Side-chain swaps in a minibinder against CcmA

The target is cell shape determination protein CcmA from Pseudomonadota, and the sequence used here may be a single domain of it. The binding site consists mostly of glycine-rich loops, with a few strand residues alongside.

Target sequence: MESHGGKIEGPFAVDRDLTIHGMVAGQATVRSGCRLVLRGTVTSDLVIEPGAYAAVHGMVNGTVINQGGHVEIHGMVGAVVDTAPSSRTVIAHGAVITRRT

Starting design, a helical minibinder of 83 residues: SEEEEEVVRTMALSLVDFIISEGSPEEKEEAEKIFEEMLELYRERGLTMEDLFELSKKLENLTPEEALEEFHRLLRRKRRRRR

The predicted pose of the binder on its target:
Amino acid sequence: MESHGGKIEGPFAVDRDLTIHGMVAGQATVRSGCRLVLRGTVTSDLVIEPGAYAAVHGMVNGTVINQGGHVEIHGMVGAVVDTAPSSRTVIAHGAVITRRT
Amino acid sequence: SEEEEEVVRTMALSLVDFIISEGSPEEKEEAEKIFEEMLELYRERGLTMEDLFELSKKLENLTPEEALEEFHRLLRRKRRRRR
């Protein structure tokens, strides 16, 4: 899987399978059919399109907005919102959701 | 627990990653030392996951030099109360 470090200015689209270990300064969006492994930080919202996958091991300062994909949260995020019946969000043991809006 | 520590390791590494990626050789070396210090303070209960999360909010618009100053401020404050 391709990996990216350093600072990426948002909004940023994940349009292929990626591991991010740096920082997205802004919003990140995982496109349908793409897989994100986030070991870094997204400073705003992380948006998951229908049919996308994200594993969050790092941090999302804003909201993880699951629009119909599969999301696993292992790290720390501000909030989680599922917006579709097909949204599948799993909160792993040890994950923290701070209730930020 | 080892699972919680692994989460904290990932969070701490994500905070210093852009300095390691974009900083001068001296800044990279300093960032690596800060990473290890954050883990040690976590093990000693002098640093929390929420400390790291709040710090991440401050880094969005900072240069490597400015970020290192923020890390040092946090670590100095936390070590003083622990030691």

The binder meets CcmA mainly through helices 1 and 3. Target residues are always marked as such, and all others belong to the binder. Each candidate is made from the best design so far, called the incumbent, and compared with it. All structures and binding changes are computed predictions that no measurement has confirmed.

1. What happens with L15R, D17A and S21T in helix 1, plus L62V in a loop? Result: The candidate is predicted to bind much worse. It has no reliable pose, so only the old contacts offer clues. L15 rests on target M59, D17 hydrogen-bonds to target H21, and both D17 and S21 bond to the backbone of target G6. Putting a charge beside methionine and removing the aspartate's bonds are plausible costs.

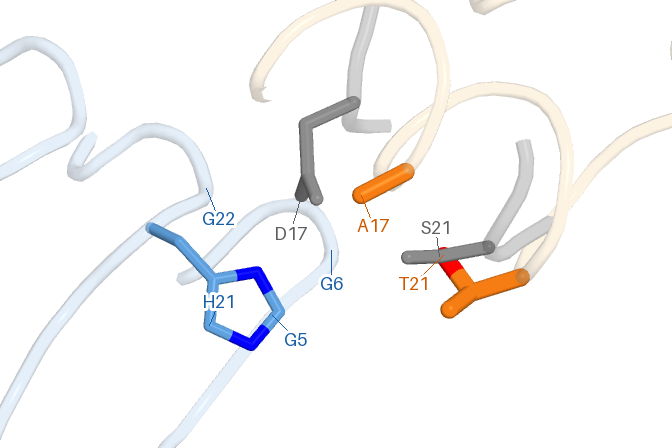
D17A and S21T near target G6, H21 and G22, overlaid on the incumbent's pose, with old side chains gray, new ones orange and target residues blue. Dashes in these pictures mark polar contacts in a single prediction; only those that persist from model to model count as bonds in the text.

2. How does S14Q in helix 1 fare with M49W, F53V and S56W in helix 3? Result: Computed binding goes down sharply, and the binder cannot be placed with confidence. In the incumbent, F53 lies against target M59, V60, N61, M76, V77 and T98, while S14 and S56 hydrogen-bond to target T41 and N61, respectively. Valine may underfill the ring's place, and the larger replacements may crowd the interface.

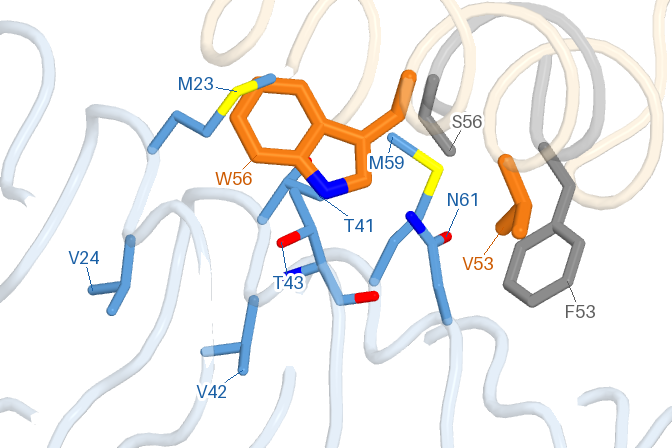
F53V and S56W, overlaid on the incumbent's pose, near target T41, M59 and N61.

3. What do D17E, E50Q, F53V and E60I do together? Result: They are computed to be strongly unfavorable. Of the phenylalanine's partners, V53 reaches only target M76, which Q50 no longer holds. I60 cannot make the glutamate's hydrogen bond to target T43, and E17 touches target H21 without bonding to it. The penalty may be spread over both helices.

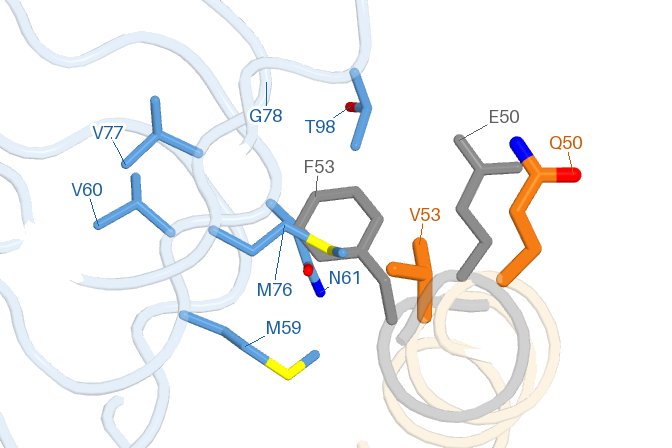
F53V and E50Q beside target M59, N61, M76 and T98.

4. What if two acidic residues turn hydrophobic, through D17W and E60L? Result: The pair is predicted to weaken binding greatly. No dependable pose emerges. The old side chains hydrogen-bond to target G6, H21 and T43, so the swaps may leave polar groups on CcmA without partners.

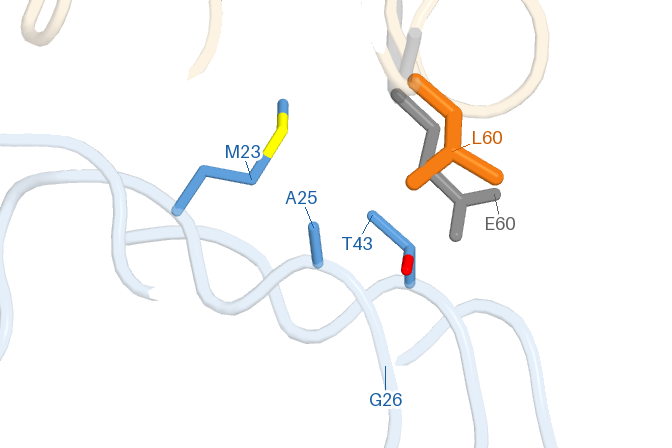
E60L with target M23, A25, G26 and T43.

5. How does helix 1 respond to E6W and E22R? Result: Computed binding goes far down, leaving the pose uncertain. In the incumbent, E6 grazes target R39 and E22 bonds to the backbone of target K7. Both partners are basic, so removing two negative charges and adding a positive one may spoil the electrostatic match.

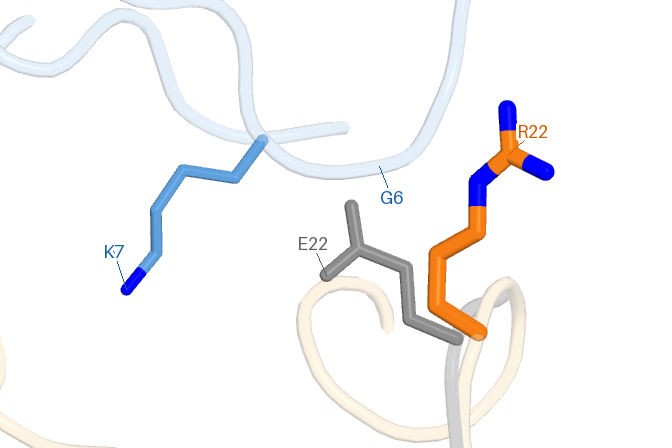
E22R near target G6 and K7, overlaid on the incumbent's pose.

6. What follows from T10S with E60R? Result: This candidate is predicted to bind worse. S10 loses the threonine's hydrogen bond to target R39 and most of its contact with target H57. R60 still touches target T43 but stops bonding to it and leaves target A25. The backbone bond from L59 to target K7 also disappears, so several small losses may add up.

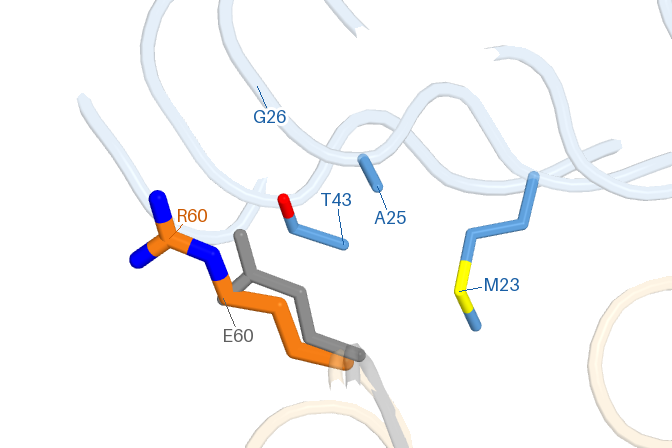
E60R beside target M23, A25, G26 and T43.

7. What is the effect of two new aromatic rings in helix 3, M49F and L52Y? Result: They are computed to be highly unfavorable. F49 settles against target M76 and V96, while Y52, like the leucine, only skims target M59. Elsewhere, T10 loses its bond to target R39, L15 leaves target M59 and F53 leaves target V60. Bulk at the edge may disturb the central fit.

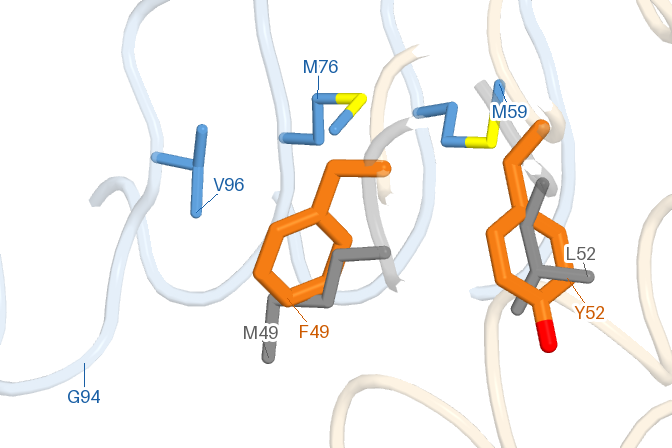
M49F and L52Y with target M59, M76, G94 and V96.

8. How do S21Q and E50R compare with the incumbent? Result: Computed binding goes up, and both swaps are carried forward. Q21 lies against target G6 in place of the serine's hydrogen bond, while R50 has only glancing contact with target M76 and T98. These contacts do not explain the gain.

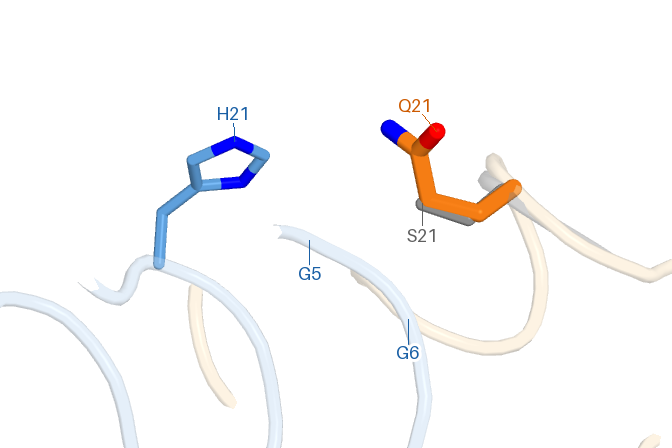
S21Q near target G5, G6 and H21.

9. What comes of R50Q and F53L? Result: The candidate is predicted to bind far worse. Position 50 remains peripheral. L53 keeps target M59, N61 and M76 but loses target V60, V77 and T98, suggesting that a smaller hydrophobic side chain cannot cover the surface a flat ring does.

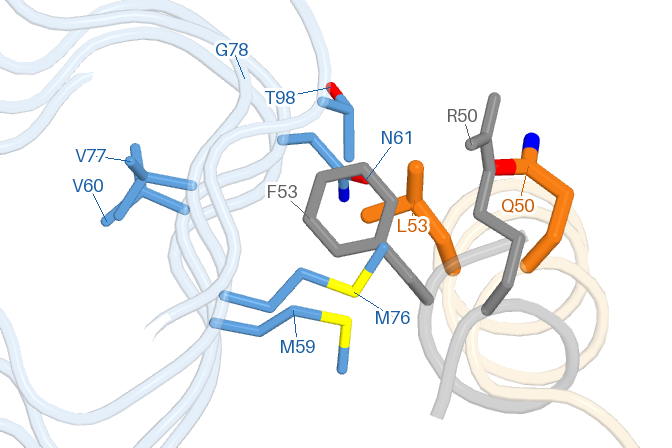
F53L and R50Q beside target M59, V60, M76, V77 and T98.

10. What about two tyrosines and two lysines: F18Y, F53Y, R50K and E60K? Result: Computed binding goes down steeply. Y18 adds contact with target M23. Y53 bonds to the backbone of target N61 but loses target V60 and V77, perhaps because its hydroxyl shifts the ring. K60 gives up target A25 and the bond to target T43, and L59 loses its bond to target K7, echoing candidate 6.

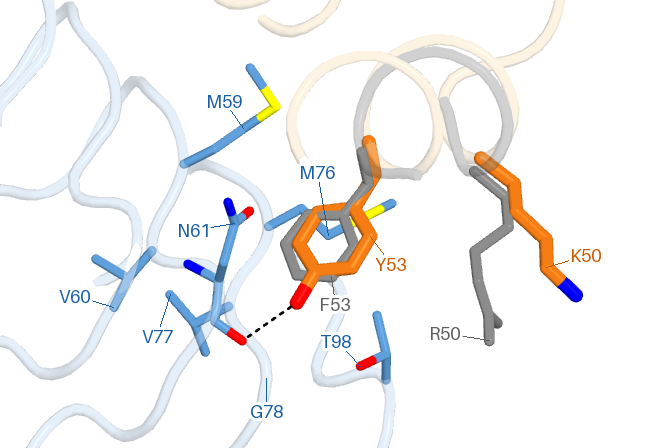
F53Y and R50K with target V60, N61, M76 and V77.

11. Where do E3V, L15Y, F53Q and K57E lead? Result: The set is predicted to weaken binding severely, and no trustworthy pose is found. In the incumbent, L15 and F53 both touch target M59, and K57 rests on target N61. Polar glutamine probably replaces the ring poorly, though any of the four swaps could contribute.

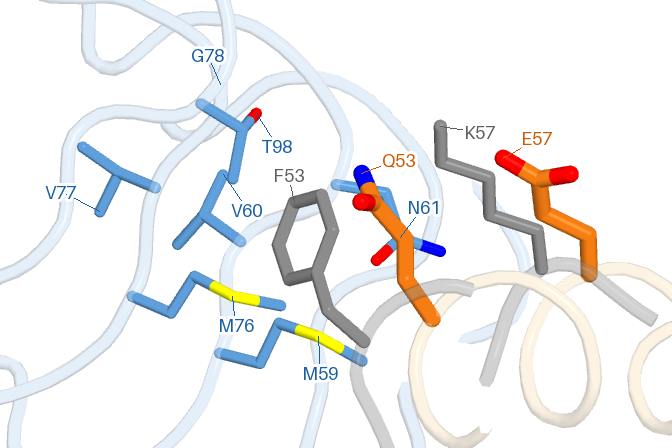
F53Q and K57E near target M59, N61 and M76.

12. How does the binder fare with S14G, F18W, S56A and R82L? Result: It is predicted to bind better and becomes the incumbent. W18 keeps target G6 and K7 and extends to target M23. G14 and A56 give up the serines' hydrogen bonds, and D17 loses its bond to target G6, but the backbone of F53 gains one to target N61. L82, in helix 4, makes no lasting contact. Smaller residues may let the helices settle while tryptophan covers more surface, but no swap is tested alone.

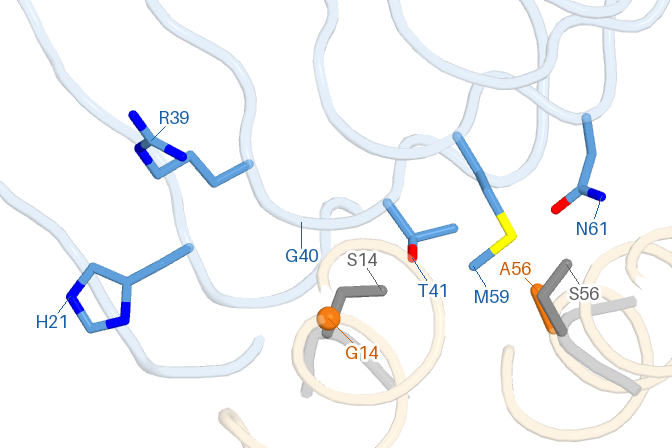
S14G and S56A with target G40, T41, M59 and N61.

13. What do L52Y and F53K do to helix 3's hold on CcmA? Result: They are computed to be very unfavorable. Y52 again only brushes target M59. K53 hydrogen-bonds to both the side chain and backbone of target N61 but loses all the ring's packing. New polar bonds apparently cannot repay that loss on a largely nonpolar patch.

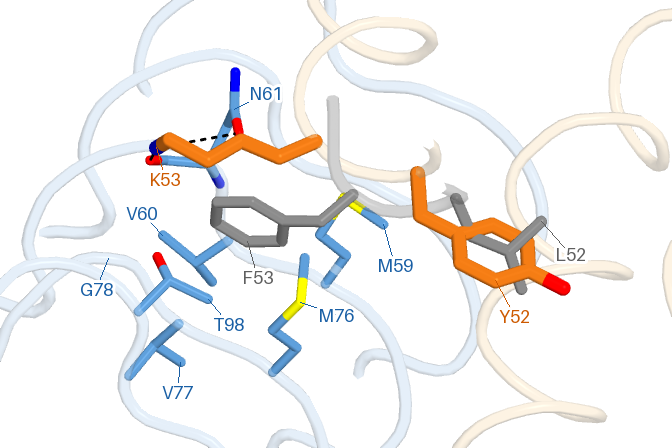
F53K and L52Y beside target M59, N61 and M76.

14. What happens when L15F and A56L enlarge two hydrophobic residues? Result: Computed binding goes down a long way, with no reliable placement of the binder. L15 and A56 already touch target M59 from different helices, so there may be no room for more bulk around it.

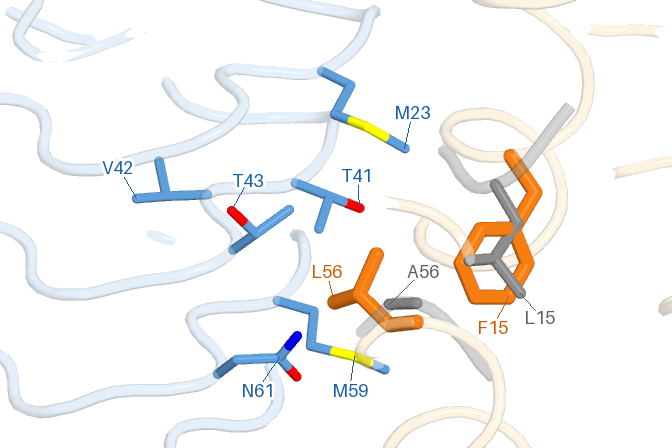
A56L and L15F near target M23, T41, M59 and N61.

15. How do E3A and Q21L affect binding? Result: Predicted binding stays about the same, and the incumbent is kept. Neither residue at position 3 has a steady partner here. L21 retains target G5 while losing target H21, which suggests some tolerance at this position.

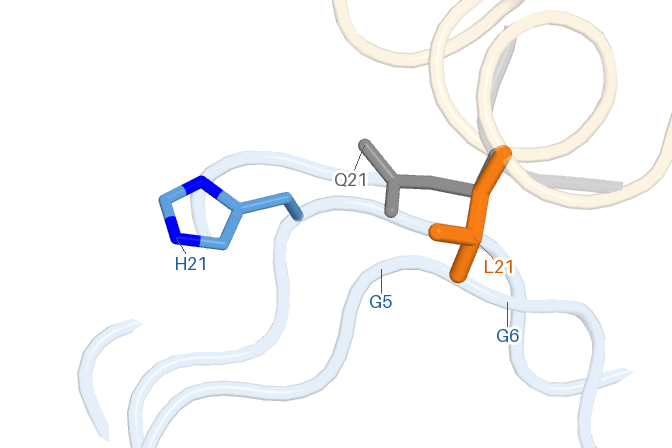
Q21L with target G5, G6 and H21.

16. What is the outcome of E3H, Q21N, K57L and E60T? Result: The candidate is predicted to bind much worse, and its pose is unresolved. In the incumbent, K57 only grazes target N61, whereas E60 touches target A25 and bonds to target T43. Threonine may be too short to do the same, although the other swaps cannot be cleared.

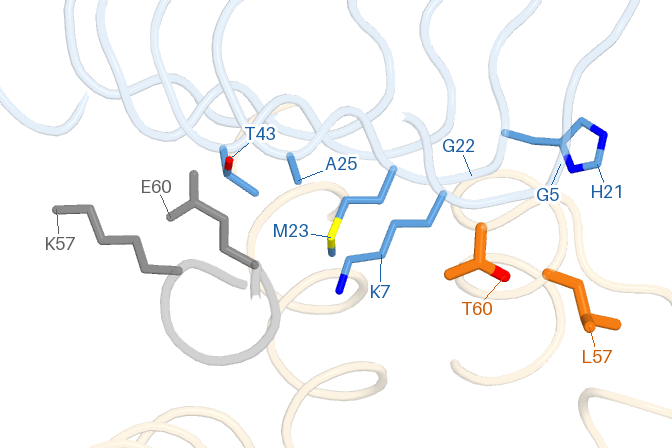
E60T and K57L, overlaid on the incumbent's pose, near target K7, A25 and T43.

17. What changes with F53M and K57S? Result: Computed binding goes down heavily. M53 reaches all the ring's partners except target T98, and S57 stays marginal. The backbone bonds from position 53 to target N61 and from L59 to target K7 are lost, though A56 gains one to target N61. A flexible chain may touch the same residues less snugly than a rigid ring.

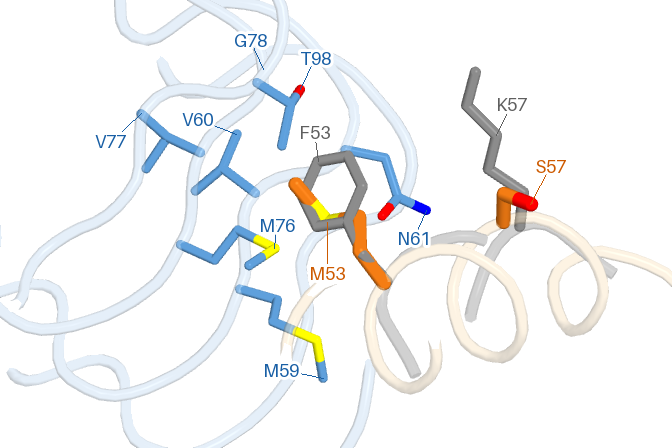
F53M and K57S beside target M59, N61, M76 and T98.

18. What do V7L and D17E, each one carbon larger, do in helix 1? Result: They are predicted to strengthen binding, and both join the incumbent. L7 rests on target G75, which the valine was only skimming. E17 keeps the bond to target H21 and adds contact with target G5 and G22, while the backbone of G14 bonds to target T41. Extra reach may help at either position. D17E also appears in candidate 3, where the accompanying swaps or the different background may account for the opposite outcome.

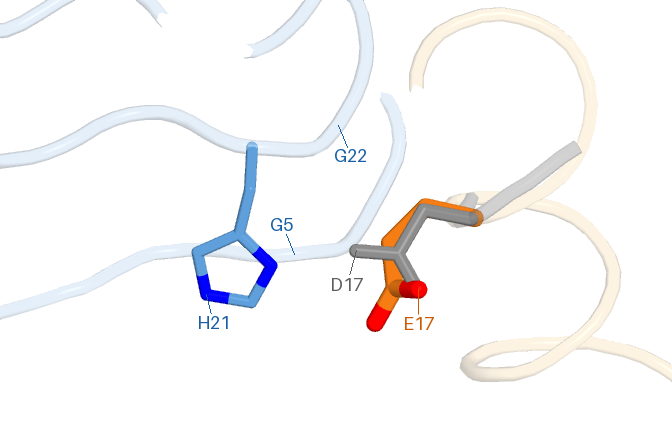
D17E with target G5, H21 and G22.

19. How do two aspartates, E22D and L62D, fare? Result: Computed binding is essentially unchanged, so the incumbent stays. D22 packs less but still bonds to the backbone of target K7, and E3 loses a bond to target H93. Position 62 holds target K7 through its own backbone, which may explain why a very different side chain is tolerated.

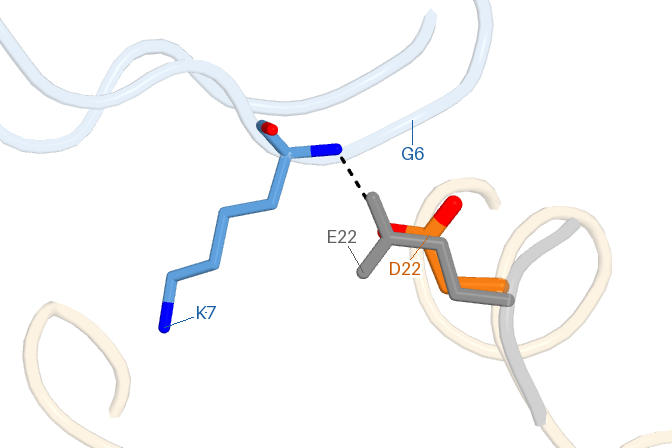
E22D beside target G6 and K7.

The best design overall is candidate 18, which is predicted to bind far better than the start. It carries V7L, S14G, D17E, F18W, S21Q, E50R, S56A and R82L.

Final sequence: SEEEEELVRTMALGLVEWIIQEGSPEEKEEAEKIFEEMLELYRERGLTMRDLFELAKKLENLTPEEALEEFHRLLRRKRRRLR

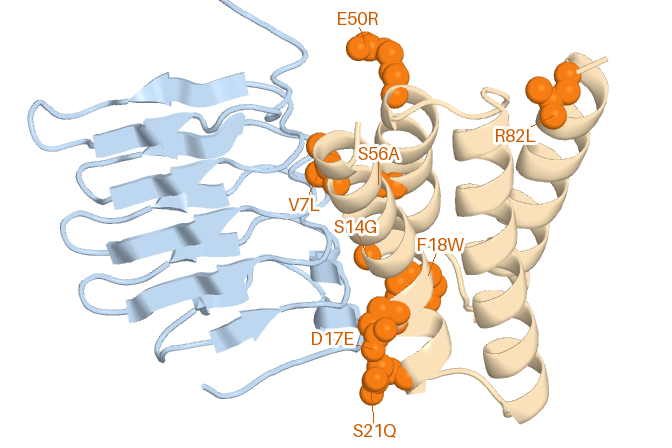
The final complex, with the target pale blue, the binder pale orange and side chains that differ from the start as orange spheres.

What does CcmA want from a binder? Because swaps always come in groups, the preferences at single positions are inferences. In helix 3, the predictions favor phenylalanine at 53, spread over the patch around target M59 and M76. Every candidate that replaces it, whether with valine, leucine, methionine, tyrosine, glutamine or lysine, is predicted to bind far worse. They also favor glutamate at 60, bonded to target T43, and a small residue at 56, which joins M11 and L15 around target M59.

In helix 1, the predictions favor leucine at 7, glycine at 14, glutamate at 17 against target H21, and tryptophan at 18 across target G6, K7 and M23. An acidic residue at 22 and the backbones of 59, 60 and 62 hold target K7. Positions 3, 21 and 62 appear to allow some variety. The models argue against added bulk at 15, 52 or 56, positive charge at 22 or 60, and trading the ring's packing at 53 for hydrogen bonds.